# Minibinder variants against a molybdopterin synthase sulfur carrier subunit

A tryptophan on a β-strand marked the binding site on the target, the sulfur carrier subunit of molybdopterin synthase from Actinomycetes. An 88-residue minibinder faced it with a sheet of its own. All structures and binding effects described here were computed, and none was measured.

Target sequence: MADRRGLDAWTTIRHVSDQLPREDVNENGVTVHYWASARSAAGVAAEQVPASTLAALIEEISRRHRDRDRFDDVISTCSILVGETPVGARDHAEVTLHTGDTVEFLPPFAGG

Starting binder: PNIRAKSGESPDEKVLKVLVDDTIIIIIVDASGIIDLFVRGDDGTIAQGRASSVDQMESNFLGALKRVLSESDAREVMRELLRRVRAL

The two are predicted to dock like this:
Amino acid sequence: MADRRGLDAWTTIRHVSDQLPREDVNENGVTVHYWASARSAAGVAAEQVPASTLAALIEEISRRHRDRDRFDDVISTCSILVGETPVGARDHAEVTLHTGDTVEFLPPFAGG
Amino acid sequence: PNIRAKSGESPDEKVLKVLVDDTIIIIIVDASGIIDLFVRGDDGTIAQGRASSVDQMESNFLGALKRVLSESDAREVMRELLRRVRAL
């Protein structure tokens, strides 16, 4: 009975990344979303990454996906959002992340 | 549908992130005025679009929205996106 996890039960799996509630006090870090070719390069649409700066997050995802030859190249082309805020030219080591934040990797459009 | 939106910016880009029920929509407007749309539905369907100006958004993005949303929701969401992008 415990947990029903599967909770579902009645929870759609589509909320995985957003549904892990405020467990930030116990574990979880940042939810990373990979879009388009970044999703193909990563092999997953999303993952949870414990990191307190964007630089640390990028090092960790590079390490997790080191068996995927194109991962680092594709990620290097992406626009990066923390929540809805574009990172732009900021130094990644100075971009602070908090548990529960989202980071979006949005690769450029072809032809652009 | 339940529509929630937030915006953010850097010197080079303005971003609108909209959640329509479980659908995630991201619009990025760059410094030259090019507008990119990314849509992800709850079943994982992704659609994208690009417009060279706000005037091109409806013709260029409505189809992408309709791949993920119902026609009535896509039109309601398009109206909201236009309103918010014009306010950026």

In the starting model, binder strands 3 and 4 covered the tryptophan, target W35, along with target L106. Strands 1 and 2 met the target's G83–P86 loop, and strand 5 reached target R39 and F109. Every substitution was made in the binder and judged against the parent, meaning the best design up to that point.

1. I24S replaced a strand 3 isoleucine that rested against target W35. In silico, affinity improved over the starting design, and this variant became the parent. The serine only grazed W35, while binder K17 gained packing against target G83. Isoleucine may have been too bulky for this spot.

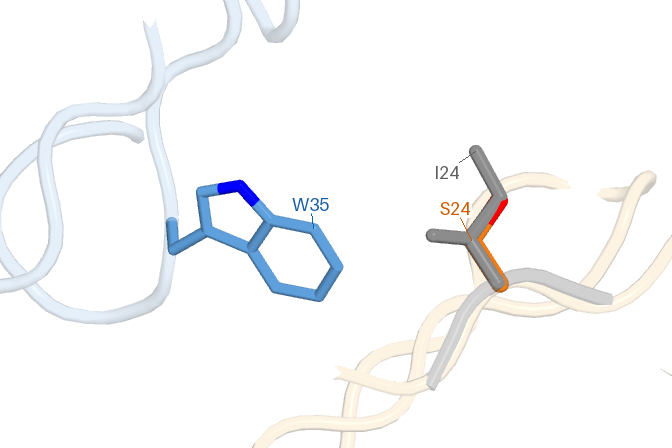
I24S beside target W35, with the old binder laid onto the new pose, the old side chain in gray, the new one in orange and the target in blue. Throughout, dashed lines are the polar contacts of just the one model drawn; a bond that most other predictions lack is treated as absent in the text.

2. V15H and F38I were made together. V15, on strand 2, had contacted target L81 and P86, and F38, on strand 4, had contacted target W35 and L106. The predicted interaction suffered badly, and the parent was kept. No reliable pose emerged, so neither substitution could be singled out, although both altered nonpolar contacts.

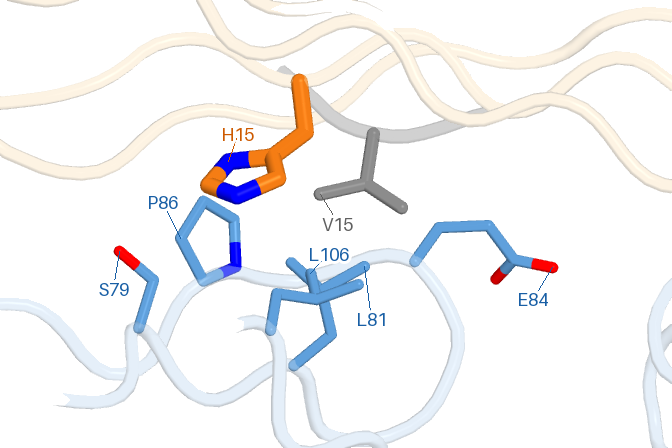
V15H with target S79, L81, E84, P86 and L106.

3. V15R changed only the valine lying against target L81 and P86. Computationally, this variant bound far less favorably than the parent and was dropped. The arginine kept those contacts and hydrogen-bonded to target S79, but the binder moved, losing the packing of its S10 on target P86 and its K17 on target G83. The long, charged side chain probably did not fit the space valine had filled.

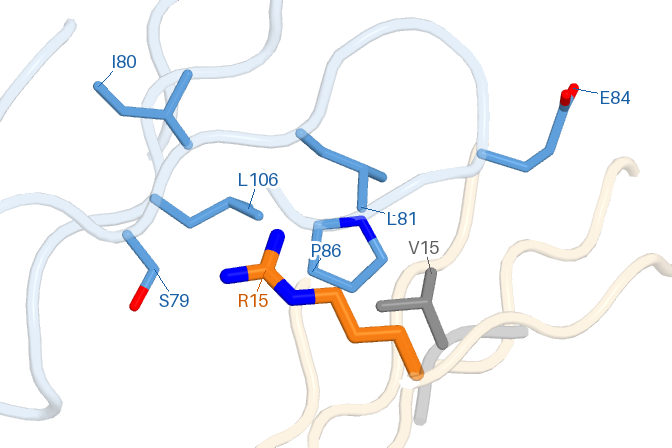
V15R among target S79, L81, E84 and P86.

4. I26W enlarged a strand 3 residue nestled among target W35, L81, E104 and L106. Modelled affinity fell steeply, and I26 stayed. The complex could not be placed with confidence. A likely reason was that such an enclosed position had no room for an indole ring.

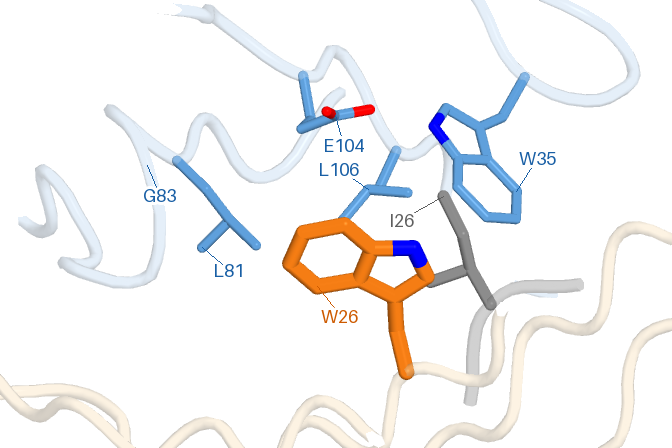
I26W with target W35, L81, E104 and L106.

5. E9R and V39I altered peripheral residues: E9, on strand 1, skimmed target E84, T85 and P86, and V39, on strand 4, skimmed target W35. The predicted interaction was essentially unaffected, and neither was carried forward. R9 brushed target T85 and P86, and I39 brushed W35, contacts apparently too light to matter.

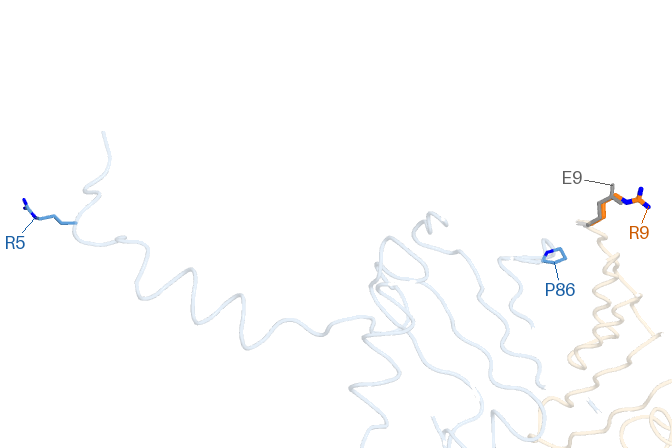
E9R with target R5 and P86.

6. E13A shortened a strand 2 glutamate that leaned on target P86, and S24V replaced the serine grazing target W35. Computationally, the double variant bound more favorably than the parent and took its place. A13 made only faint contact with P86, V24 sat against W35, and binder K17 lost its packing on target G83. Valine may have restored nonpolar contact without isoleucine's bulk, and removing an acid near the loop carrying target E84 may also have helped. Neither substitution was tested alone.

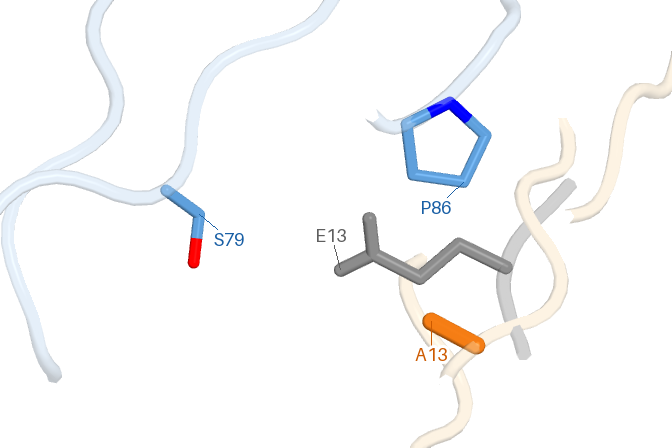
E13A with target S79 and P86.

7. A5I enlarged a strand 1 alanine that had no consistent contact with the target. In silico, affinity was on par with the parent, which was retained. The isoleucine found no lasting contact either, so its extra nonpolar surface presumably went unused.

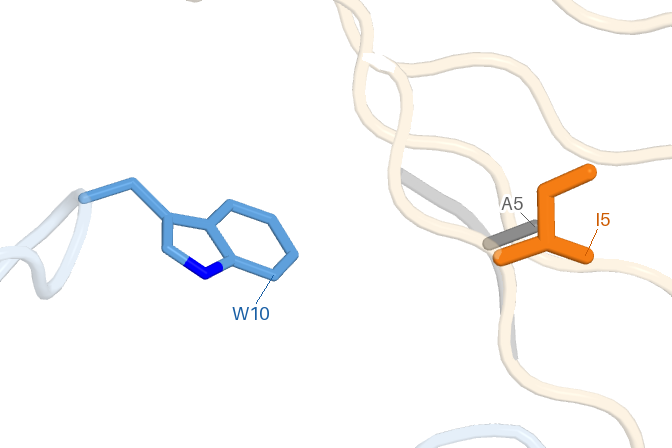
A5I with target W10.

8. K17N replaced a strand 2 lysine that formed a salt bridge with target E104, hydrogen-bonded to the backbone of target G83 and lay along target E84. The modelled interaction suffered greatly, so K17 stayed. Asparagine scarcely reached G83 and E84, and binder R50 lost contact with target F109. Lysine's length and positive charge both seemed to suit this acidic patch.

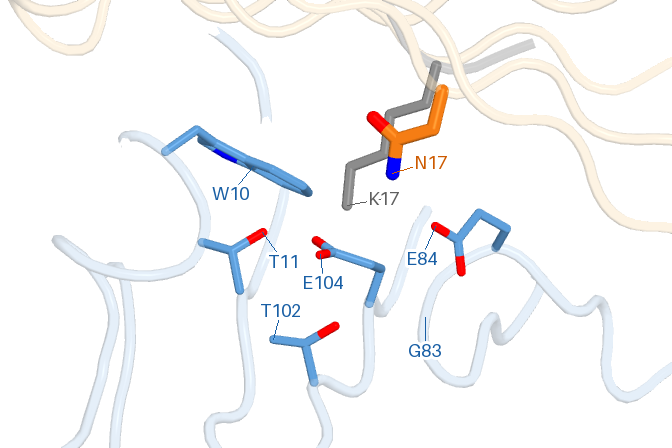
K17N with target G83, E84, T102 and E104.

9. V15E put an acid in place of the valine, which in this parent touched target L81, E84 and P86. The variant was computed to bind much less favorably and was set aside. It gave no trustworthy pose, but partly burying a carboxylate beside L81 and the acidic E84 would plausibly be costly. With arginine also disfavored, the position appeared to prefer a compact, nonpolar side chain.

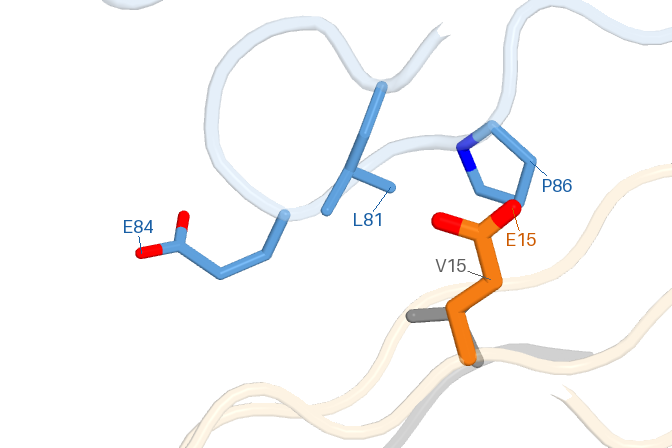
V15E with target L81, E84 and P86.

10. F38T removed the aromatic ring that lay against target W35 and L106. Predicted affinity declined sharply, and the parent stood. Threonine still touched both residues, so the contacts alone did not explain the drop. A small, partly polar side chain probably covered this hydrophobic surface less fully.

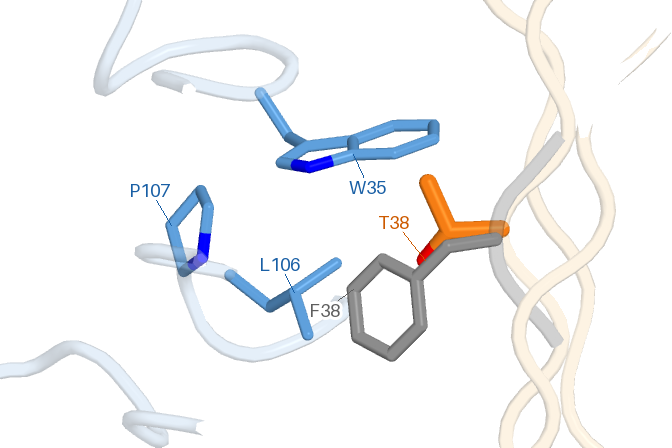
F38T with target W35, L106 and P107.

11. A5V revisited the strand 1 alanine that lacked a stable target contact. The computed interaction was about the same, and alanine was kept. Although the pose moved, valine made no persistent contact, which, as with isoleucine, suggested that position 5 lay outside the working interface.

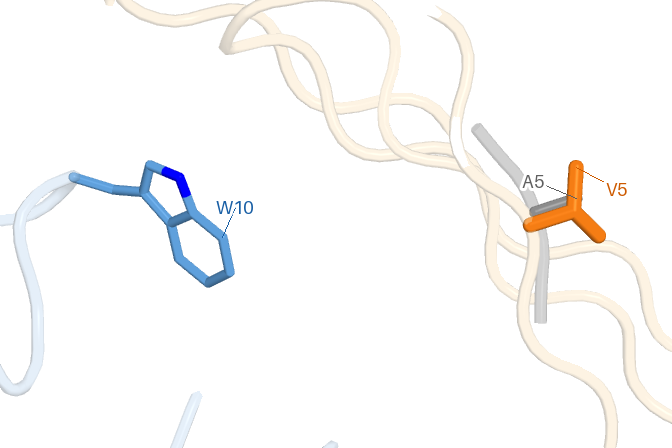
A5V with target W10.

12. I46E replaced a strand 5 isoleucine that touched target W35 and A36. Computationally, this variant bound more favorably and became the parent. The glutamate lay against R39, on a target helix, formed a salt bridge with it and hydrogen-bonded to the backbone of A36. Elsewhere, binder K17, L19 and I28 gained contacts with target W10, A9 and L106, respectively. Charge pairing likely anchored this edge and may have helped the rest of the sheet settle.

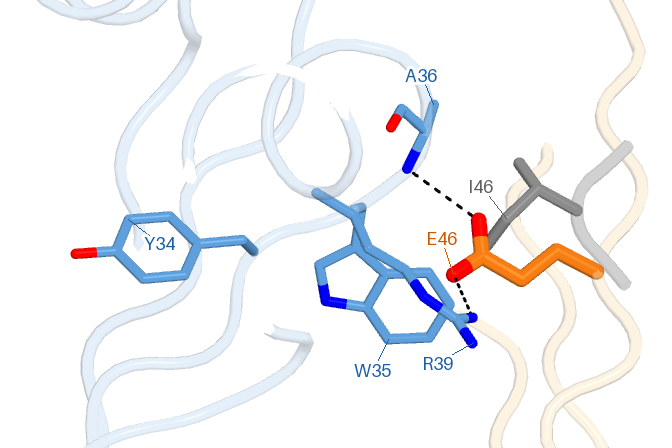
I46E with target Y34, W35, A36 and R39.

13. D42P changed a loop residue that just reached target R14, and Q48P changed a strand 5 residue resting on target A36 and F109. In silico, affinity roughly matched the parent's, and neither proline was adopted. P42 had no regular contact, and P48 kept only F109. Binder V15 also parted from target E84, and binder L19 from target A9, so these contacts may have contributed little.

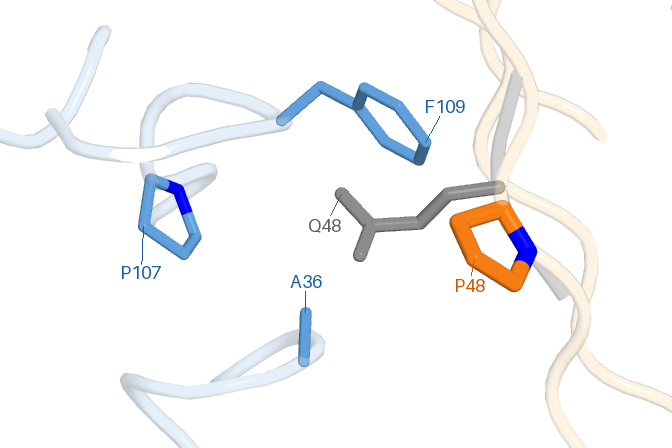
Q48P with target A36, P107 and F109.

14. G49A added a methyl group to a strand 5 glycine in glancing contact with target F109. The predicted interaction hardly changed, and glycine remained. Alanine touched F109 just as lightly. Binder K17 gained a hydrogen bond to target T102 but left target W10, and binder L19 left target A9 and W10. These changes were probably minor or offsetting.

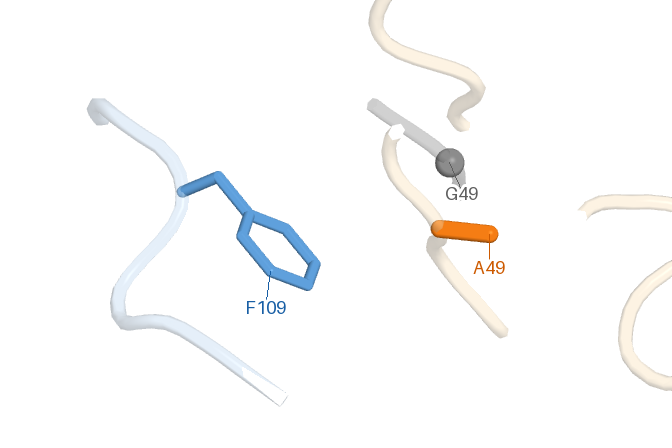
G49A with target F109.

15. K6R and L19P were combined. K6, on strand 1, had rested on target W10 and E84, and L19, on strand 2, on target A9 and W10. The variant was modelled as binding far less favorably and was discarded. In a shifted pose, R6 met target H92 and P19 met target T11, while binder S10 and V15 lost target P86 and E84, respectively. Proline lacks the backbone NH used in strand pairing and may have distorted the sheet, but its effect could not be separated from the arginine's.

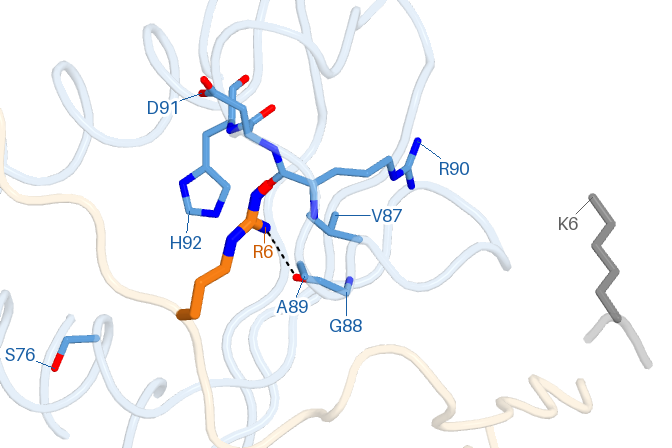
K6R with target S76 and V87 through H92, the old binder laid onto the new pose.

16. E46R reversed the charge of the glutamate that paired with target R39 and bonded to the backbone of target A36. Computed affinity dropped far below the parent's, so E46 was retained. The arginine still touched R39, but with like charges close together and neither polar link left. The binder shifted, its K17 and L19 leaving target W10 and its L19 also leaving target A9. The order of glutamate, then isoleucine, then arginine pointed to charge as the deciding factor here.

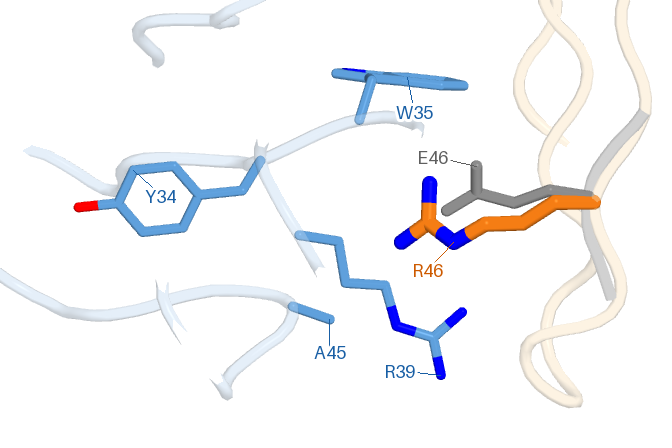
E46R with target Y34, W35, R39 and A45, the old binder laid onto the new pose.

17. D36M, on strand 4, and G49H, on strand 5, replaced residues that only brushed target F109. The modelled interaction was largely unaffected, and the parent was kept. M36 and binder F38 now lay against F109, while H49 stayed marginal. Binder K17 gained a hydrogen bond to target T102, and binder L19 lost target A9. Extra packing on F109, a loop residue, seemed to offer little.

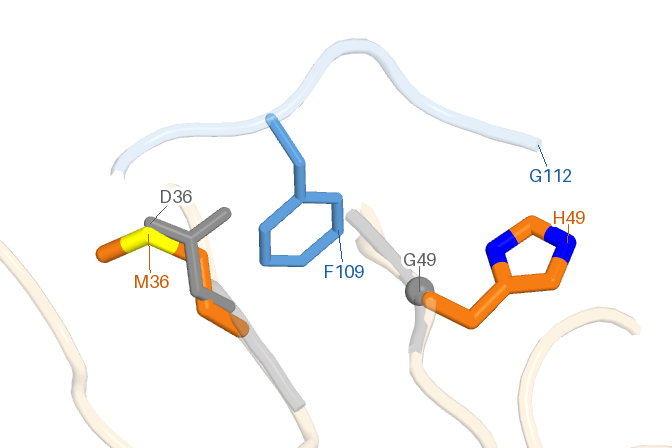
D36M and G49H with target F109 and G112.

The best design overall was variant 12, which differed from the start by E13A, I24V and I46E. It was predicted to bind far better than the starting binder, and its interface was modelled with confidence.

Final binder: PNIRAKSGESPDAKVLKVLVDDTVIIIIVDASGIIDLFVRGDDGTEAQGRASSVDQMESNFLGALKRVLSESDAREVMRELLRRVRAL

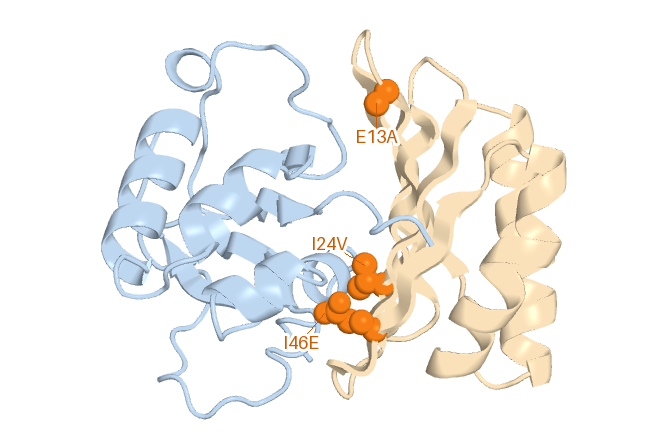
The final complex, with the target in pale blue, the binder in pale orange and the side chains that differ from the start as orange spheres.

The predictions favored a closely fitted nonpolar core over target W35, L81 and L106: a compact valine at binder position 15, isoleucine at 26 and an aromatic ring at 38. At position 24, the better designs carried something smaller than isoleucine. Complementary charges flanked this core, with a long, positive side chain at 17 reaching target E104 and the G83 backbone, and an acid at 46 meeting target R39 and the A36 backbone.

They disfavored either charge at binder position 15, a bulky ring at 26, short polar residues at 17 or 38, a positive charge at 46, and K6R combined with L19P. Substitutions at the fringe, including those around target F109, made little predicted difference.